Q: The target is arginyl-tRNA synthetase from Bacillota, possibly only one domain of it. The binder is an antibody Fv, with HC for VH and LC for VL, each numbered sequentially.
Target: MDTKRTIAERIQTIVPELDQEQIVNLLEIPKNSDMGDLAFPAFSLARILRKAPQMIAADIAEKLDKTGFEKIEAVGPYINFFLDKKASLLMF
Starting HC and LC: VH: DVQLQESGPSLVKPSQTLSLTCSVTGDSITSDSWSWIRKFPGNRLEYMGFVSSIGVTNYNPSLKSRISITRDTSKNQYYLDLNSVTTEDTATYYCANSGLDYWGQGTLVTVSA VL: DIVLTQSPATLSVTPGNSVSLSCRASQSVEDLLHWYQQKSHESPRLLIKYADELNSGIPSRFSGSGSGTDFTLSINSVETEDFGMYFCQQDYGSVITFGGGTKLEIK

The two are predicted to dock like this:
Amino acid sequence: MDTKRTIAERIQTIVPELDQEQIVNLLEIPKNSDMGDLAFPAFSLARILRKAPQMIAADIAEKLDKTGFEKIEAVGPYINFFLDKKASLLMF
Amino acid sequence: DVQLQESGPSLVKPSQTLSLTCSVTGDSITSDSWSWIRKFPGNRLEYMGFVSSIGVTNYNPSLKSRISITRDTSKNQYYLDLNSVTTEDTATYYCANSGLDYWGQGTLVTVSA
Amino acid sequence: DIVLTQSPATLSVTPGNSVSLSCRASQSVEDLLHWYQQKSHESPRLLIKYADELNSGIPSRFSGSGSGTDFTLSINSVETEDFGMYFCQQDYGSVITFGGGTKLEIK
């Protein structure tokens, strides 16, 4: 199962209003590598969840199952995913 | 429906910690995220930070490590601590919900020697 | 931080006339721009959310428009109860910020 689909499954458990394909399509590659390997933009959920995007990002990042990631952290309206570097090297 | 009420001292001396309480009624603080905002003399508003429904905090970088937002779910309250205050921290302090559509009345805190 | 610049700083109007208040963002905030009214001795009151959505209980003489960087709050036929401060606020960026405000006063 690829990393985007893994993230999509875990996010959908928290936000069932989105299907996994919508979540996969929203995932981005951050411009700055210090912001992780993948990012999810919580501002796309603001109207659905009726919360400020940074509050949405904070809640989801804390609730997410972090198994298989070095870390998952919220920065403003983004949830940033840091792949385990050892696991990533093995996948090459 | 949801009501918020700020409480705490109205006068704080420079270098001390400003400590405020927000009491929430009509909803559990575990069902939303909760904010602190302040309004300076001259009508400038500054968002200070929040504590999430699950206890995660996020702070305005302009406050650096001076700010702490905590909560007590058994009392349905959340708190602001602002360390090492100066006269520039004189403001009206508000608590508010995540949507910033429910606000407390505000409490004026003056920092003066 | 995303800077919100409101203009004019003060707007004098005769009740019954219509006005428009401007908010300009230093970078796109999409439609995550909200408008508040604050009267003397009161807390801020949410008027418009998401640029153009009227908040529950707000009179229909208030409306909002814009997206990206340029936003307008319009008040059709200003009433005496409308005088006070008006603020825009964005929650698109990593830090929530407010505009400097426009004071609406009687001419």
Both the structures and the binding effects discussed here come from computer prediction, not from laboratory measurement. Take S94N in LC CDR-L3 first. Would that mutant be a stronger or a weaker candidate for binding the target?

A: Neither; it is predicted to be equivalent, so the start remains the current lead. LC S94 only grazes the target's Q54, G76 and P77, while N94 settles against G76. LC E53 also gains a salt bridge to the target's R47, and the backbones of LC D91 and G93 hydrogen-bond to Q54. Why these extra contacts bring no predicted gain is unclear.

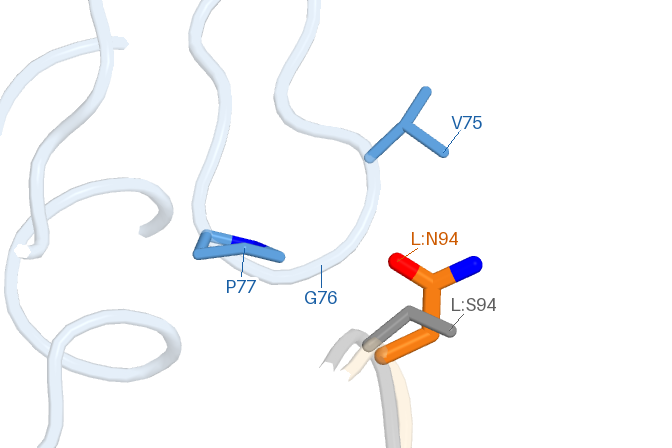
LC S94N near the target's V75, G76 and P77, with the old side chain in gray, the new one in orange and the target's residues in blue. These views use one predicted model apiece and draw its polar contacts as dashes; only those that persist from model to model count as bonds in the text.

Q: In which direction does S35A in HC CDR-H1 push binding?

A: Downward, by prediction, so the lead is unchanged. HC S35 lies at the edge of the interface, just within reach of the target's M55, and the model cannot place A35 with confidence. The substitution removes a hydroxyl, but so slight a contact does little to explain the drop.

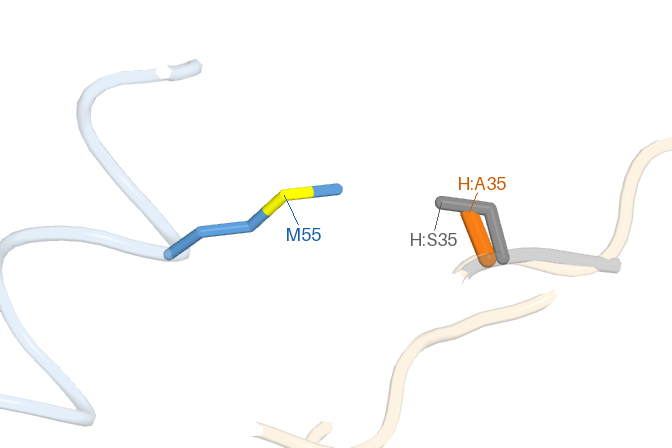
HC S35A beside the target's M55.

Q: Is a triple mutant an upgrade, with S52G in HC CDR-H2, D31N in LC CDR-L1 and S94G in LC CDR-L3?

A: No, a steep downgrade is predicted, and none of the three is kept. HC S52 hydrogen-bonds to the target's D59, and LC D31 forms a salt bridge with R47. None of the new residues is placed confidently. G52 has no side chain to offer D59, and N31 has no charge to offer R47, which probably hurts, but the predictions can't divide the blame.

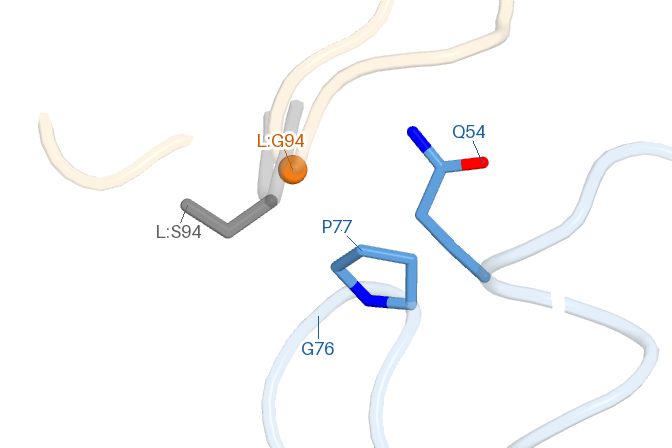
LC S94G near the target's Q54, G76 and P77.

Q: Would Y50F in LC CDR-L2 give a stronger or a weaker candidate?

A: Neither; the prediction puts it level with the current lead, which stays. LC Y50 lies against the target's A46, R47 and R50, and its side chain hydrogen-bonds to the backbone of A46. F50 loses that bond but keeps the packing, along with its own backbone hydrogen bond to R47. The aromatic ring seems to matter more here than the hydroxyl.

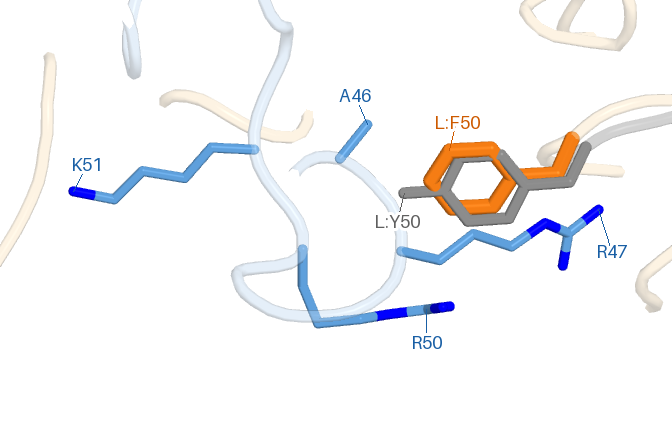
LC Y50F with the target's A46, R47, R50 and K51.

Q: Which way does D52E, also in LC CDR-L2, move binding?

A: Nowhere; it is expected to stay put, and the lead stands. LC D52 makes a salt bridge with the target's R47, whereas the longer E52 holds no steady contact. LC D31 also pairs with R47, so the bridge from position 52 may be dispensable.

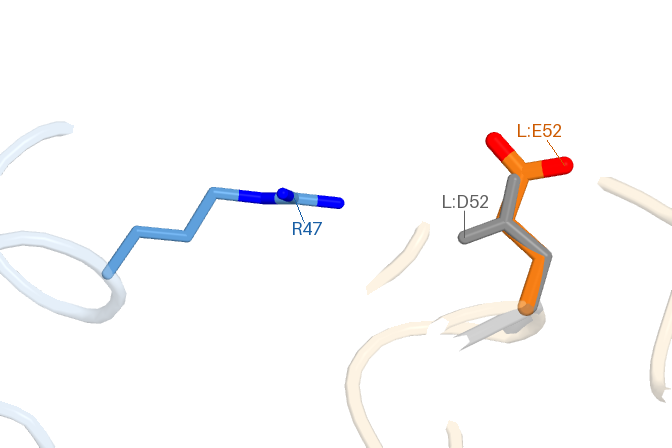
LC D52E near the target's R47.

Q: Is the combination of F50Y and I54L in HC CDR-H2 with S94D in LC CDR-L3 an upgrade?

A: No, more of a sidegrade in the predictions, so nothing is carried forward. HC F50 touches the target's Q54, M55 and A58, but Y50 keeps only M55. HC I54 spans D59, E62 and K63, but L54 keeps only E62. LC D94 rests on G76, and LC E53 gains a salt bridge to R47. HC S33 loses M55 and HC S52 loses its hydrogen bond to D59. Gains and losses may roughly cancel.

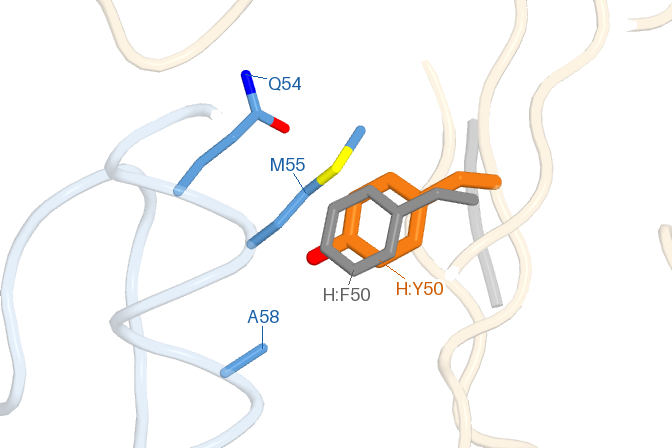
HC F50Y with the target's Q54, M55 and A58.

Q: Does E53D in LC CDR-L2 make a stronger or a weaker candidate?

A: Weaker, according to the model, and the lead is unchanged. LC E53 forms a salt bridge with the target's R50. D53 has the same charge on a shorter side chain, and the model can't place it confidently. The likely lesson is that reach matters here as well as charge.

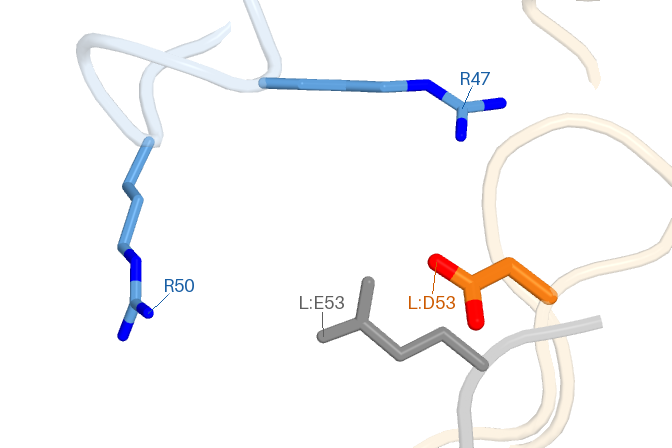
LC E53D near the target's R47 and R50.

Q: In which direction does I54S in HC CDR-H2 push binding?

A: Upward, and by a large predicted margin, so this mutant becomes the current lead. HC I54 is a greasy side chain among the target's charged D59, E62 and K63. S54 hydrogen-bonds to D59 through both side chain and backbone, and still touches E62. A small polar residue probably suits these charged neighbors better. Elsewhere, HC V56 reaches A58, LC E53 pairs with R47, and the backbone of LC S94 bonds to Q54.

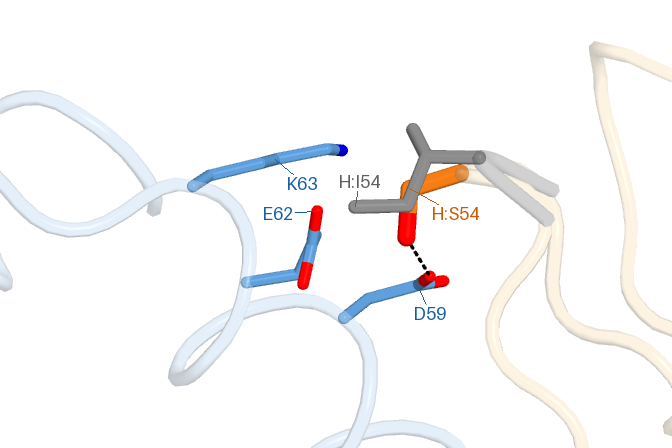
HC I54S among the target's D59, E62 and K63.

Q: With S54 in place, is L32V in LC CDR-L1 an upgrade?

A: No, a severe downgrade is predicted, and L32 stays. In the current lead, LC L32 sits against the target's A46 and P53. The smaller V32 makes no steady contact, probably because it is too short to fill the space. LC Y50 also loses its backbone hydrogen bond to R47 and its packing against R50.

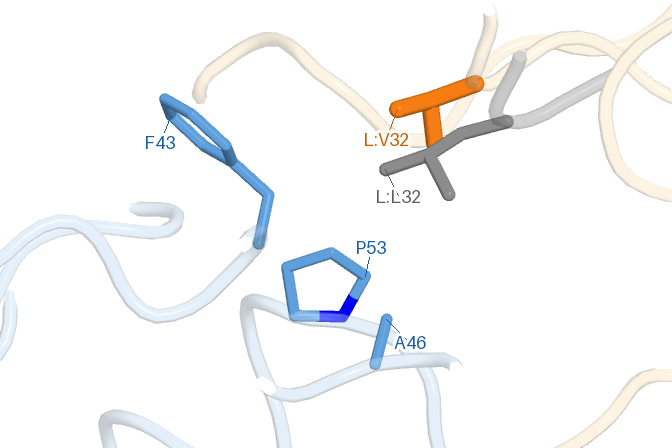
LC L32V near the target's F43, A46 and P53.

Q: Would S98T in HC CDR-H3 be a stronger or a weaker candidate?

A: Far weaker, it is predicted, so S98 remains in the lead. HC S98 lies against the target's K51 and M55. T98 keeps the hydroxyl but adds a methyl group, and the model finds no dependable position for it. The added bulk may not fit.

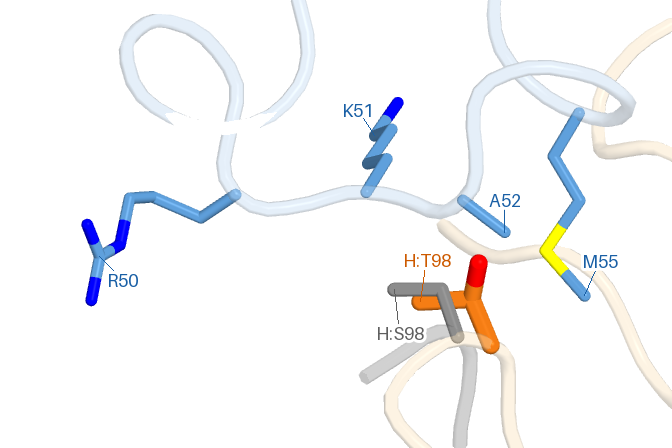
HC S98T near the target's R50, K51, A52 and M55.

Q: Which way does L32F in LC CDR-L1 shift binding?

A: Upward, plainly, in the predictions, and F32 joins S54 in the current lead. LC L32 touches the target's A46 and P53, and the larger, aromatic F32 covers F43 as well. LC Y50 loses the same R47 and R50 contacts as it did with V32, so those losses alone can't account for V32's poor showing. Filling the pocket-side contact at position 32 seems to count for more.

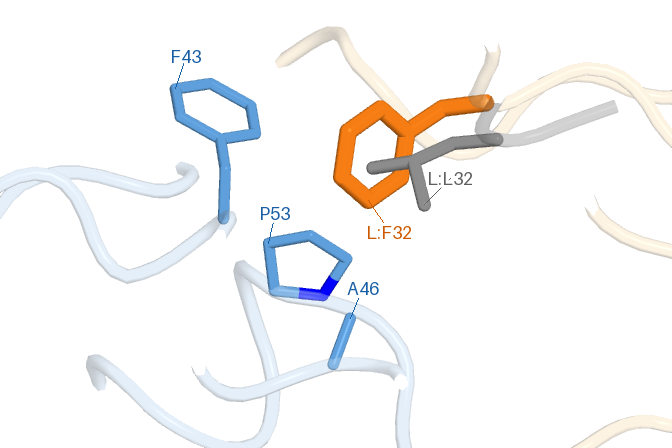
LC L32F against the target's F43, A46 and P53.

Q: Is G99N in HC CDR-H3 an upgrade?

A: No, more of a sidegrade by prediction, and G99 stays in the lead. Both HC G99 and N99 merely brush the target's R50. With the contact essentially unchanged, a level result is unsurprising.

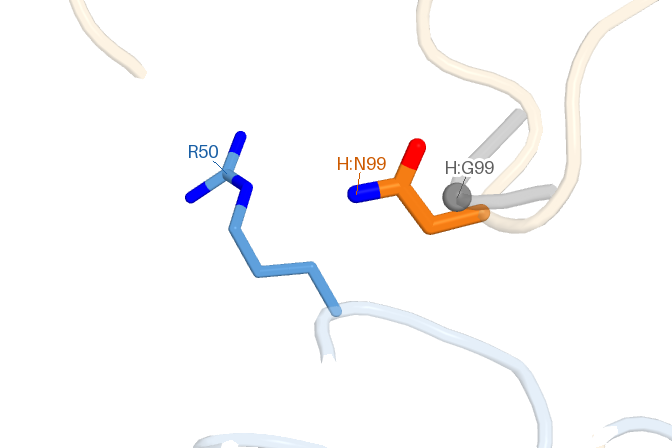
HC G99N near the target's R50.

Q: Would S33D in HC CDR-H1, Y50V in LC CDR-L2 and D91E in LC CDR-L3 together make a stronger or a weaker candidate?

A: Much weaker, the model suggests, so all three are dropped. HC S33 rests on the target's M55, LC Y50 on A46 and R47, and LC D91 on A52 and P53. None of the replacements is placed confidently. V50 gives up the aromatic ring that F50 kept, a plausible part of the loss, but no single substitution can be blamed.

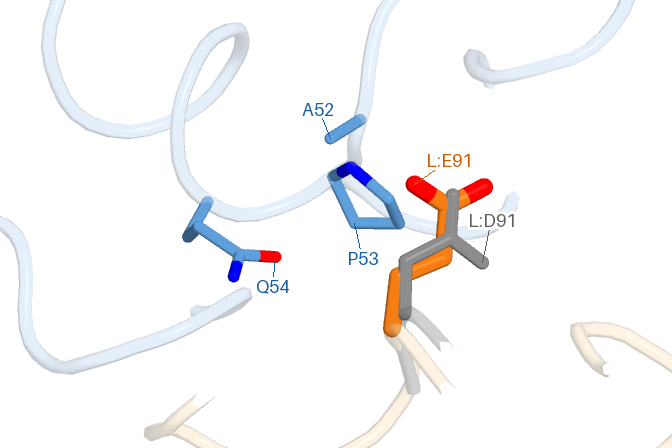
LC D91E near the target's A52, P53 and Q54.

Q: In which direction do G99N in HC CDR-H3 and Y92H and S94N in LC CDR-L3 push binding together?

A: Upward, by a plain predicted step, and all three join the current lead. HC N99 now lies against the target's R50, LC H92 keeps Y92's contact with F43, and LC N94 trades a backbone hydrogen bond to Q54 for packing on G76. The backbones of LC D91 and G93 bond to Q54 instead, and HC S53 bonds to K51. G99N and S94N each came out level alone, against earlier leads, and Y92H has no solo test, so the credit belongs to the group.

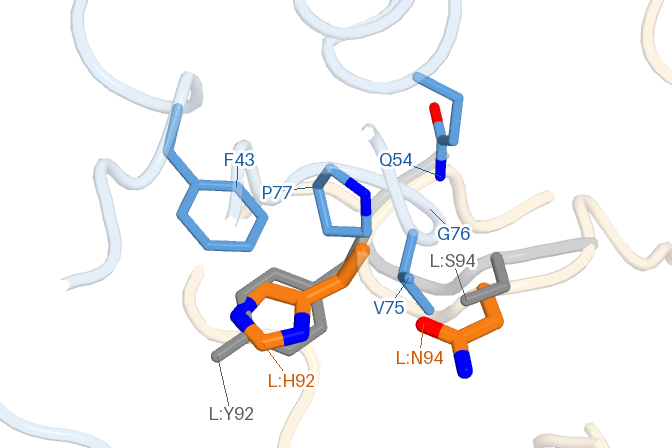
LC Y92H and S94N near the target's F43, Q54, V75, G76 and P77.

Q: Is the set of D32W and S33D in HC CDR-H1 with N94L in LC CDR-L3 an upgrade?

A: No, a downgrade is predicted, and the lead holds. HC D32 skims the target's K51, but W32 finds no steady contact. HC D33 keeps M55 and gains a salt bridge to K51, yet also puts its negative charge near D59, which may offset the benefit. LC L94 shifts from G76 to V75. HC S53 loses K51, HC V56 loses A58, and HC S98 loses its hydrogen bond to the backbone of R50.

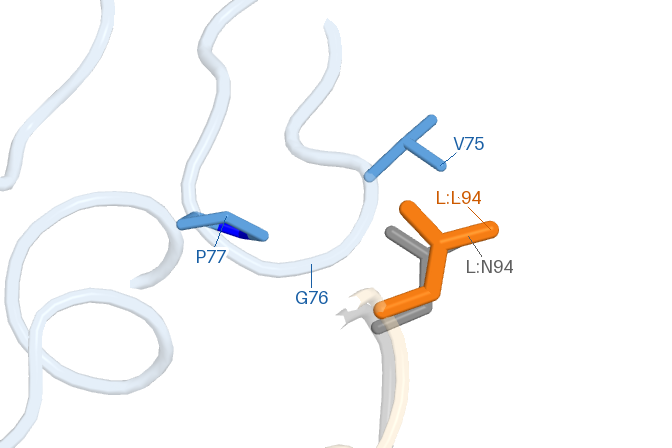
LC N94L near the target's V75, G76 and P77.

Q: Would S98A in HC CDR-H3, Y50R in LC CDR-L2 and G93D in LC CDR-L3 give a stronger or a weaker candidate?

A: Far weaker, in the model's estimate, so none is kept. HC A98 cannot make S98's side-chain hydrogen bond to the backbone of the target's R50, and it moves from K51 to M55. LC R50 brings a positive charge close to R47, a likely source of repulsion. LC D93 keeps its backbone bond to Q54. The three effects remain unseparated.

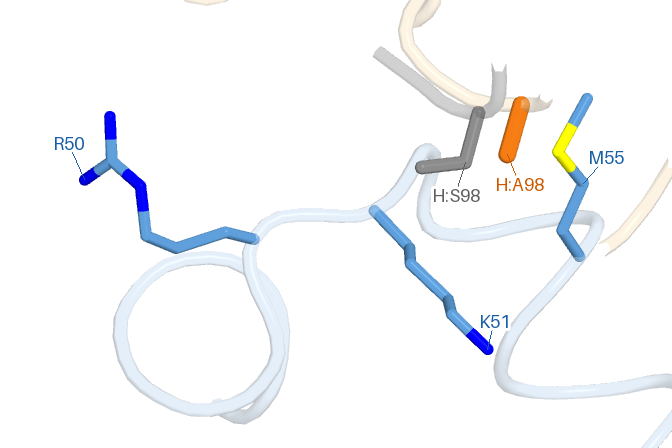
HC S98A near the target's R50, K51 and M55.

Q: Where do S33A in HC CDR-H1, D31N in LC CDR-L1 and N94Y in LC CDR-L3 take binding?

A: Sharply downward, by prediction, and the lead is unchanged. HC A33 still touches the target's M55. LC N31 loses D31's salt bridge to R47, though LC E30 forms one instead. LC Y94 leaves G76 for V75 and Y78. HC S53 loses its bond to K51, and HC S98 loses the one to the backbone of R50. Losing D31's charge may contribute, but the grouping hides its share.

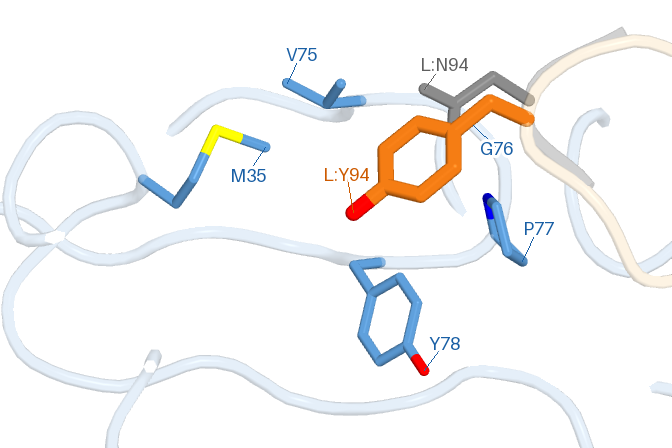
LC N94Y near the target's M35, V75, G76, P77 and Y78.

Q: Which design is the overall best, and how does it differ from the start?

A: The mutant carrying I54S and G99N in HC with L32F, Y92H and S94N in LC. It is predicted to be a far stronger candidate than the start, and its modelled interface is a confident one.
Final HC and LC: VH: DVQLQESGPSLVKPSQTLSLTCSVTGDSITSDSWSWIRKFPGNRLEYMGFVSSSGVTNYNPSLKSRISITRDTSKNQYYLDLNSVTTEDTATYYCANSNLDYWGQGTLVTVSA VL: DIVLTQSPATLSVTPGNSVSLSCRASQSVEDFLHWYQQKSHESPRLLIKYADELNSGIPSRFSGSGSGTDFTLSINSVETEDFGMYFCQQDHGNVITFGGGTKLEIK

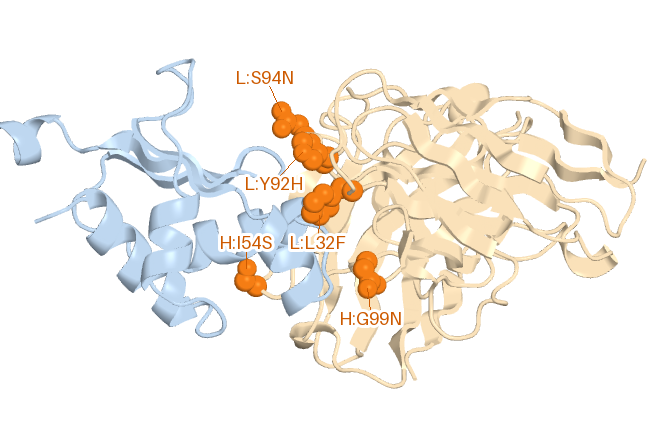
The whole final complex, with the target in pale blue, the binder in pale orange and the side chains that differ from the start as orange spheres.

Q: What does this target want from a binder?

A: The predictions favor four things. First, acids facing the target's R47 and R50. LC E53 looks best left as E, since D alone is worse; LC D31 also appears useful, though D31N was only seen in losing groups. LC D52 tolerates E.

Second, an aromatic side chain at LC 32 against F43, A46 and P53, where F beats L and V does far worse. At LC 50, Y and F are equivalent, while V and R appear only in losing groups.

Third, small polar residues on HC. S54 suits the charged stretch around D59 and E62 far better than I. S98 should stay, because T alone is much worse and A fared badly in a group. S35 is also better kept than changed to A. S33, beside M55, has no successful replacement, but was never tested alone.

Fourth, a modest residue at LC 94. N alone is neutral, while L and Y appear only in losing groups. N there, with HC N99 and LC H92, helps as a set.

What to avoid, then, is a greasy residue facing D59 and E62, a positive charge beside R47, a shortened acid at LC 53 and extra bulk at HC 98.